# Sequence edits in a minibinder against a Brachybacterium urease accessory protein

Target, a Brachybacterium urease accessory protein or possibly one domain of it: MSIPTRLAIDGLAVRAYGRLDLLETRLVHILGSLDPTPHGTRVAEHAALAVVEHSDSCVLLHDGPGIAGAALDALTLSAPDRAVVIARRGVTQWHETLASSGALVLEGPASLLLAHLADAALVIEQAHSALPHSPRIACVPGPILTAATAGSNALLVRPDVEIVPELDQWARRLRYAAQRPRQYQVAD

Starting design, a 68-residue minibinder: SDDDDDLDEEEFKKLMALFKEQAAKARKGEATESDKEIDVIVRRELARLVERSPKLRKMFRREMRSMN

This is the structural model for those sequences.
Amino acid sequence: MSIPTRLAIDGLAVRAYGRLDLLETRLVHILGSLDPTPHGTRVAEHAALAVVEHSDSCVLLHDGPGIAGAALDALTLSAPDRAVVIARRGVTQWHETLASSGALVLEGPASLLLAHLADAALVIEQAHSALPHSPRIACVPGPILTAATAGSNALLVRPDVEIVPELDQWARRLRYAAQRPRQYQVAD
Amino acid sequence: SDDDDDLDEEEFKKLMALFKEQAAKARKGEATESDKEIDVIVRRELARLVERSPKLRKMFRREMRSMN
């Protein structure tokens, strides 16, 4: 097990493995169902790769199954040095593999870290309509008449949610999105 | 055909073993430049296989999460 860097991000105590300089990039949180449809997994994979291909942003993920997991798997193979991952159940050997591949893995209070770090958020499939904490929220439309997308579809009527019918164009617009200043201090 | 699927699965298993071997070297700081070149190729070929196969994509996820 590698030795983590201890730091505080905006006062939040965090243990970090890998490339800390990814904290200096625009971070795009991709989120959704923990039990997505096959279509949702394909959308998540494409979205993560689109962010990397069409912008200089990195992808912020709370690790786990589902939408976030599909996005992470795509990045693991194609652009691991563009992933910032918040570990769900502690750090394991595959997290260390991610970190050694150029990613950043964070261990800390996940809900608060996601809220503080996300410069933008993309919602891809939710049965519920809870809004992620981000200054810039986008949502992918899904089929109607199905529980899997009912909540995320409900977000589309909100004036503060960007509708994303096409992922590459949305990803290109990220180049013009603001990046929040972050304060972090490496602890001794 | 079923024969093509079996060949892809065998290729996946070989690539996955190489991927894990390269990951172990990288974690230990022991990867040579030759190892890094192999790692790029292995990741690319794995990406090719999993892109076209939901089964192999699921297997990749399982293999990654089993690395404890």

The site was mostly helical. It combined the target's nonpolar Leu77 and Trp94 with acidic Glu45 and Asp73 and a polar stretch comprising Gln93, Glu96, Thr97 and Ser101. The binder's first helix lay against target Thr97, its second crossed Leu77, and its third ran past Glu45 and Asp73 toward Trp94.

All structures and binding outcomes were computed rather than measured. Each round edited the working design, the best obtained up to that point, and was judged against it.

## Round 1: Arg27Ala/Met67Leu

In the presence of Arg27Ala/Met67Leu, predicted binding was greatly diminished, and the edits were dropped. Binder Arg27, in the first helix, had rested against target Gln93, Glu96 and Thr97 and hydrogen-bonded to Thr97. Met67, in the binder's terminal loop, had touched target Trp94. The variant could not be placed reliably on the target. Alanine would give up most of the arginine's contact surface, but either edit could have been responsible.

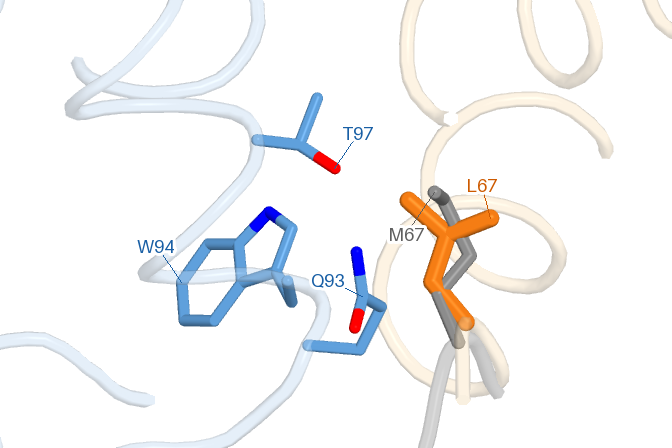
Met67Leu near target Gln93, Trp94 and Thr97, with the old side chain gray, the new one orange and target residues blue. The close-ups each come from a single predicted structure, whose polar contacts are dashed; only those that persist from model to model count as bonds in the text.

## Round 2: Leu46Tyr/Ala47Leu

The Leu46Tyr/Ala47Leu variant, built from the working design, was predicted to be much the weaker binder and was discarded. Both original residues, in the second helix, had packed against target Leu77. No dependable binding geometry emerged after their enlargement, suggesting that one or both replacements crowded this nonpolar contact.

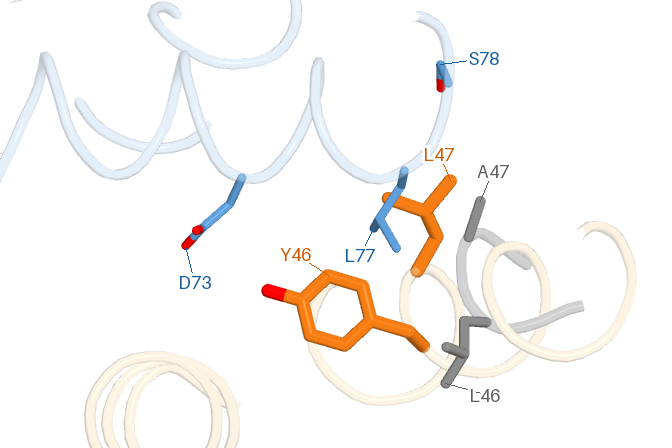
Leu46Tyr/Ala47Leu with target Asp73, Leu77 and Ser78.

## Round 3: Arg27Met/Arg61Lys

Following Arg27Met/Arg61Lys, the modelled complex was far less stable, and neither edit was kept. Binder Arg61, in the third helix, had formed a salt bridge with target Asp73. Lysine retains the charge with shorter reach, while methionine cannot donate the hydrogen bond that binder Arg27 gave to target Thr97. The variant's placement was uncertain, and the two effects could not be separated.

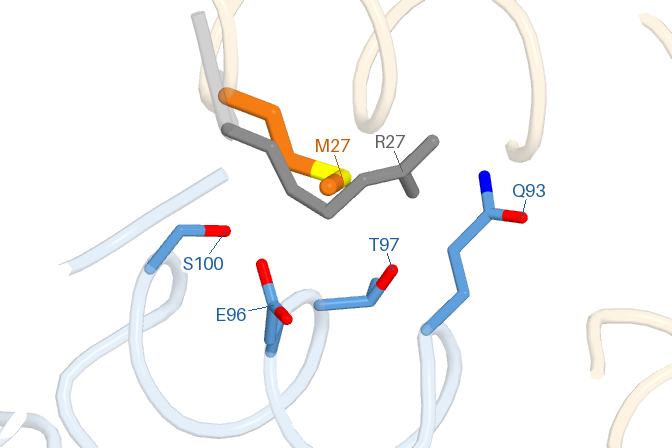
Arg27Met with target Gln93, Glu96, Thr97 and Ser100.

## Round 4: Arg57Tyr

Variant Arg57Tyr had much lower predicted affinity than the working design and was set aside. Binder Arg57, in the third helix, had made a salt bridge with target Glu45 while lying against the like-charged target Arg42. Tyrosine would remove both attraction and repulsion. Its contacts could not be established, but the lost salt bridge or the bulky ring may have outweighed any relief.

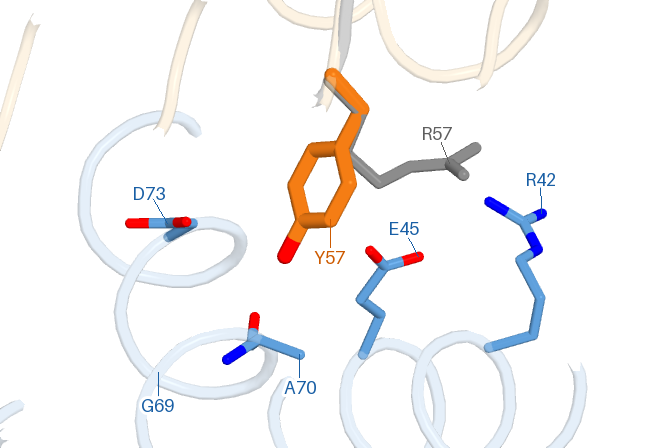
Arg57Tyr, superimposed on the earlier design's pose, with target Arg42, Glu45 and Asp73.

## Round 5: Ala17Lys/Arg27Ile

With Ala17Lys/Arg27Ile present, predicted binding was enhanced, and both edits entered the working design. Binder position 17, in the first helix, made no persistent target contact before or after. Ile27 preserved the packing against target Gln93, Glu96 and Thr97 without the hydrogen bond, plausibly by covering their nonpolar portions. Elsewhere, binder Arg65 gained a hydrogen bond to the backbone of target Gly69, and binder Met67 reached target Gln93. The improvement could not be assigned to either edit alone.

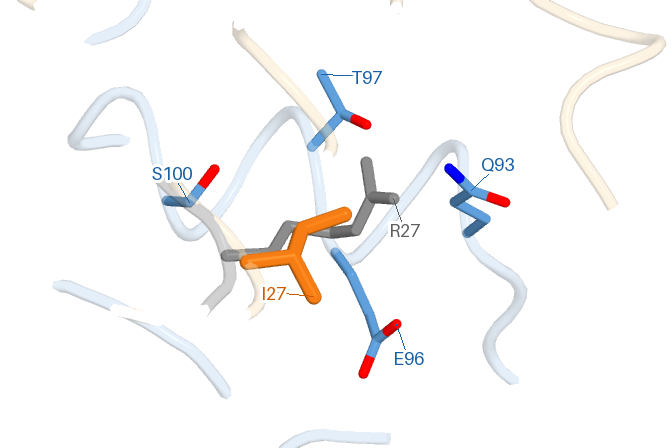
Arg27Ile with target Gln93, Glu96, Thr97 and Ser100.

## Round 6: Ala26Gly/Leu46Ile

Built from the updated working design, Ala26Gly/Leu46Ile was predicted to be the stronger binder and was carried forward. Binder position 26, in the first helix, only grazed target Ser100 as either residue, and Ile46 met target Leu77 as leucine had. Isoleucine's different branching may have fitted better, but the contacts neither explained the gain nor singled out an edit.

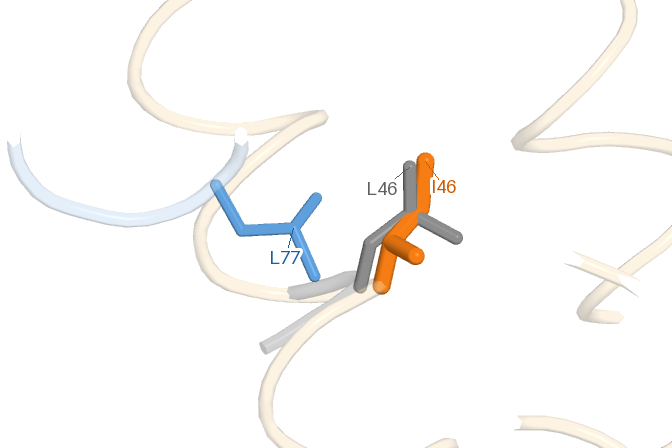
Leu46Ile with target Leu77.

## Round 7: Glu33Ala

After Glu33Ala, the modelled complex was about equally stable, so glutamate stayed. Neither side chain at this second-helix position engaged the target consistently, which probably explains why removing the charge mattered little.

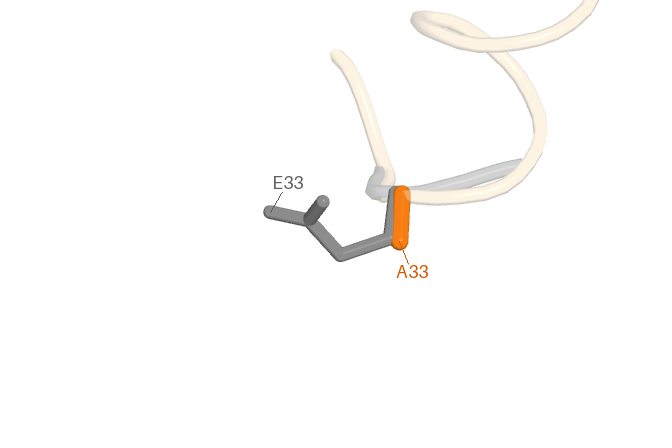
Glu33Ala, with no target residue near enough to be drawn.

## Round 8: Arg57Tyr

Variant Arg57Tyr, now made in the newer working design, had far lower computed affinity and was again rejected. Binder Arg57 had only brushed target Arg42 and Glu45 in this background, yet its replacement left no well-defined binding mode. Those light contacts apparently understated the position's importance.

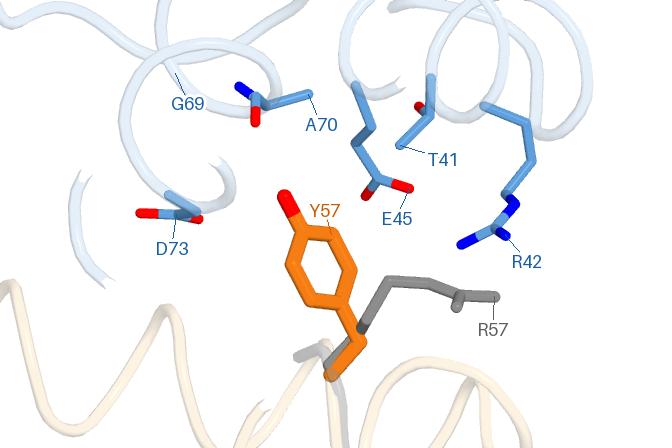
Arg57Tyr, overlaid on the earlier design's pose, with target Thr41, Arg42, Glu45 and Asp73.

## Round 9: Arg57Lys/Asn68Tyr

In the presence of Arg57Lys/Asn68Tyr, predicted binding fell sharply, and the working design was unchanged. Binder Arg57 had been in marginal contact with target Arg42 and Glu45, as had the binder's terminal Asn68 with target Gln93. The variant had no reliable placement. Either lysine was a poor substitute despite its charge, the terminal ring was disruptive, or both.

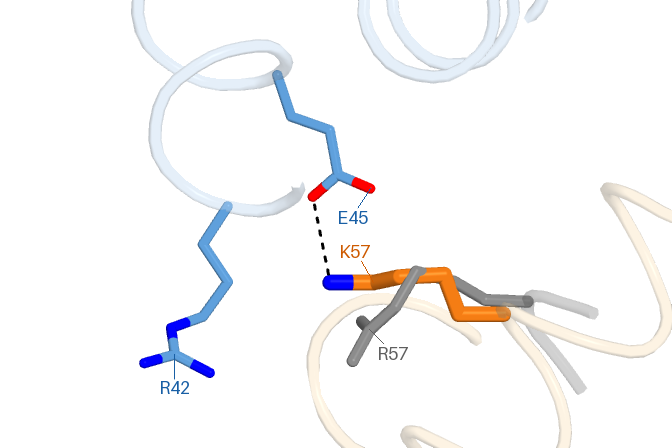
Arg57Lys with target Arg42 and Glu45.

## Round 10: Ile27Arg

The Ile27Arg variant was predicted to bind neither appreciably more strongly nor more weakly than the working design, so isoleucine remained. The restored arginine kept the packing against target Gln93, Glu96 and Thr97, and added hydrogen bonds to Gln93 and Thr97 and a backbone-to-backbone bond with target Met1. Binder Arg61 gained contact with target Gly69, while binder Phe19 lost contact with target Thr97. Extra hydrogen bonds thus brought no net benefit. Isoleucine had no clear advantage here either, which cautions against crediting it alone for round 5.

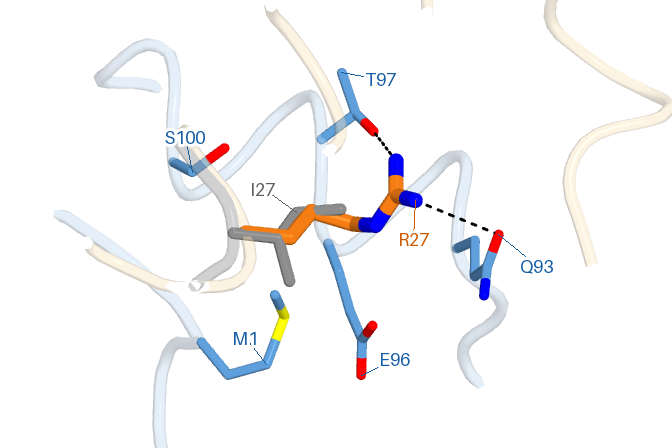
Ile27Arg with target Met1, Gln93, Glu96 and Thr97.

## Round 11: Arg61Val/Asn68Tyr

Following Arg61Val/Asn68Tyr, the complex was predicted to be much less stable, and the edits were discarded. Binder Arg61 had packed against target Asp73 and paired with its charge, whereas binder Asn68 had scarcely reached target Gln93. The new contacts were indeterminate. Short, uncharged valine cannot form the salt bridge, but Asn68Tyr, shared with round 9, may also have been harmful.

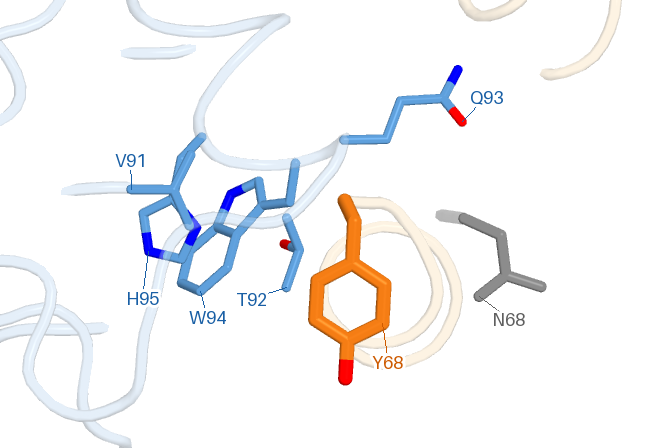
Asn68Tyr, superimposed on the earlier design's pose, with target Thr92, Gln93 and Trp94.

## Round 12: Glu51Gly

Variant Glu51Gly had higher predicted affinity and became the working design. This second-helix position had no lasting target contact as either residue, so the contacts did not explain the gain. Glycine usually destabilizes helices, making the result difficult to generalize.

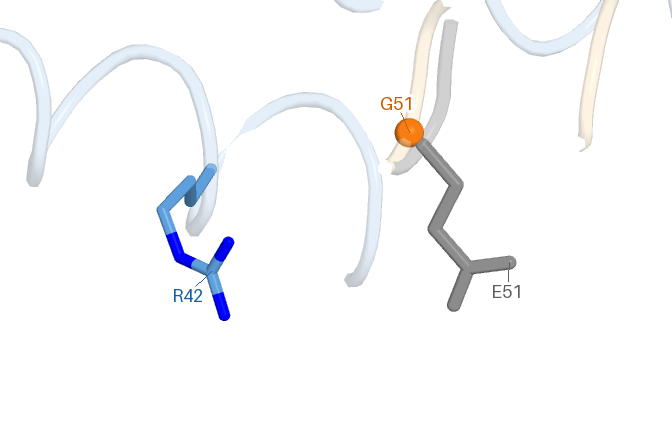
Glu51Gly with target Arg42.

## Round 13: Asp39Phe

With Asp39Phe present, predicted binding was greatly diminished, and the edit was dropped. Binder Asp39, in the second helix, had made no regular target contact, and phenylalanine only skimmed target Thr97 and Ser101. Meanwhile, binder Arg43 lost its hydrogen bonds to target Ser101 and the Thr76 backbone, and binder Arg57 lost its packing against target Glu45. The ring may have displaced established interactions while adding little itself.

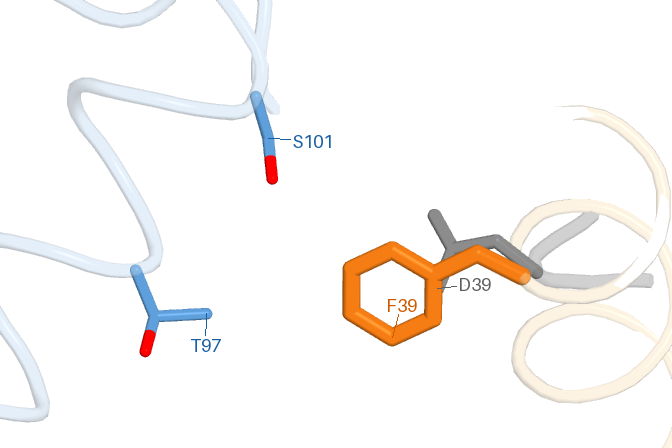
Asp39Phe with target Thr97 and Ser101.

## Round 14: Arg44Lys

The Arg44Lys variant was computed to bind about as strongly as the working design and was not adopted. Neither residue at this second-helix position held a contact with the target, and the positive charge was conserved, consistent with the lack of effect.

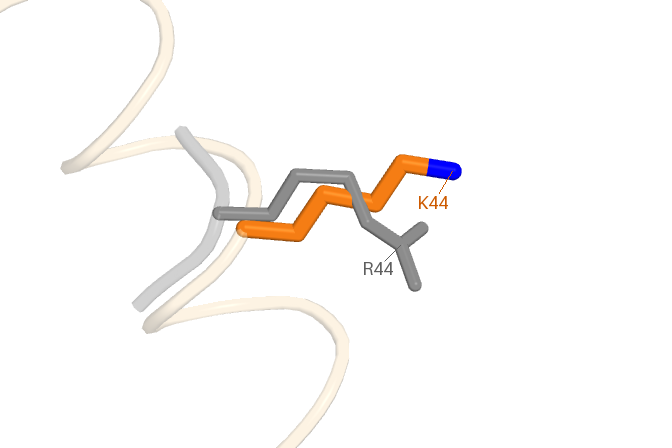
Arg44Lys, with no target residue close enough to be shown.

## Round 15: Arg43Lys

Following Arg43Lys, the modelled complex was far less stable, and arginine was retained. Binder Arg43, in the second helix, had lain against target Leu77 while hydrogen-bonding to target Ser101 and the Thr76 backbone. Lysine kept only the packing. Arginine's broad guanidinium group probably bridged two acceptors that lysine's single amine could not span.

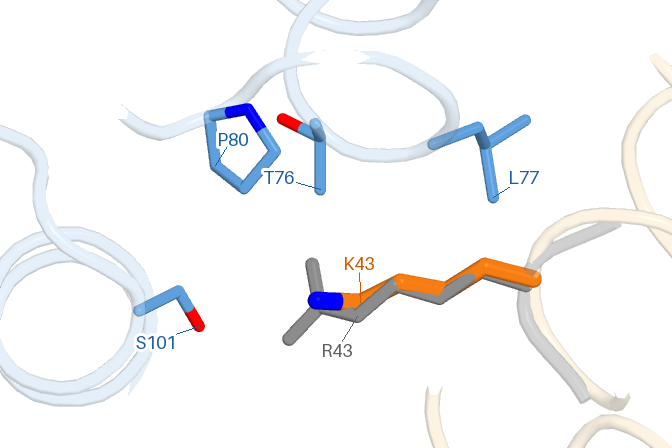
Arg43Lys with target Thr76, Leu77, Pro80 and Ser101.

## Final design: Ala17Lys/Ala26Gly/Arg27Ile/Leu46Ile/Glu51Gly

The best design overall came from round 12: SDDDDDLDEEEFKKLMKLFKEQAAKGIKGEATESDKEIDVIVRREIARLVGRSPKLRKMFRREMRSMN

It was predicted to bind far better than the starting design, and its interface was modelled with confidence.

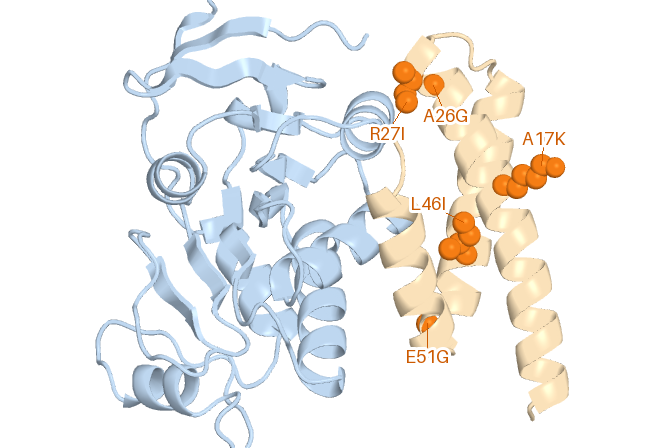
The final complex, with the target pale blue, the binder pale orange and side chains differing from the start as orange spheres.

The predictions favored arginines at the target's polar anchor points. The clearest case was binder Arg43, bridging target Thr76 and Ser101, where charge alone was insufficient. Binder Arg57 and Arg61, paired with target Glu45 and Asp73, also appeared worth preserving, although Arg61 was never edited alone.

Around these, the favored design placed binder Ile46, Ala47 and Phe60 on target Leu77, binder Phe19 and Ala23 on target Thr97, and binder Met64, Arg65 and Met67 on target Trp94, though several of these were never varied. Binder position 27 accepted isoleucine or arginine, both covering target Gln93, Glu96 and Thr97. The predictions disfavored lysine at binder position 43, phenylalanine at 39, tyrosine at 57, and enlarging 46 and 47 together, while tyrosine at 68 remained suspect.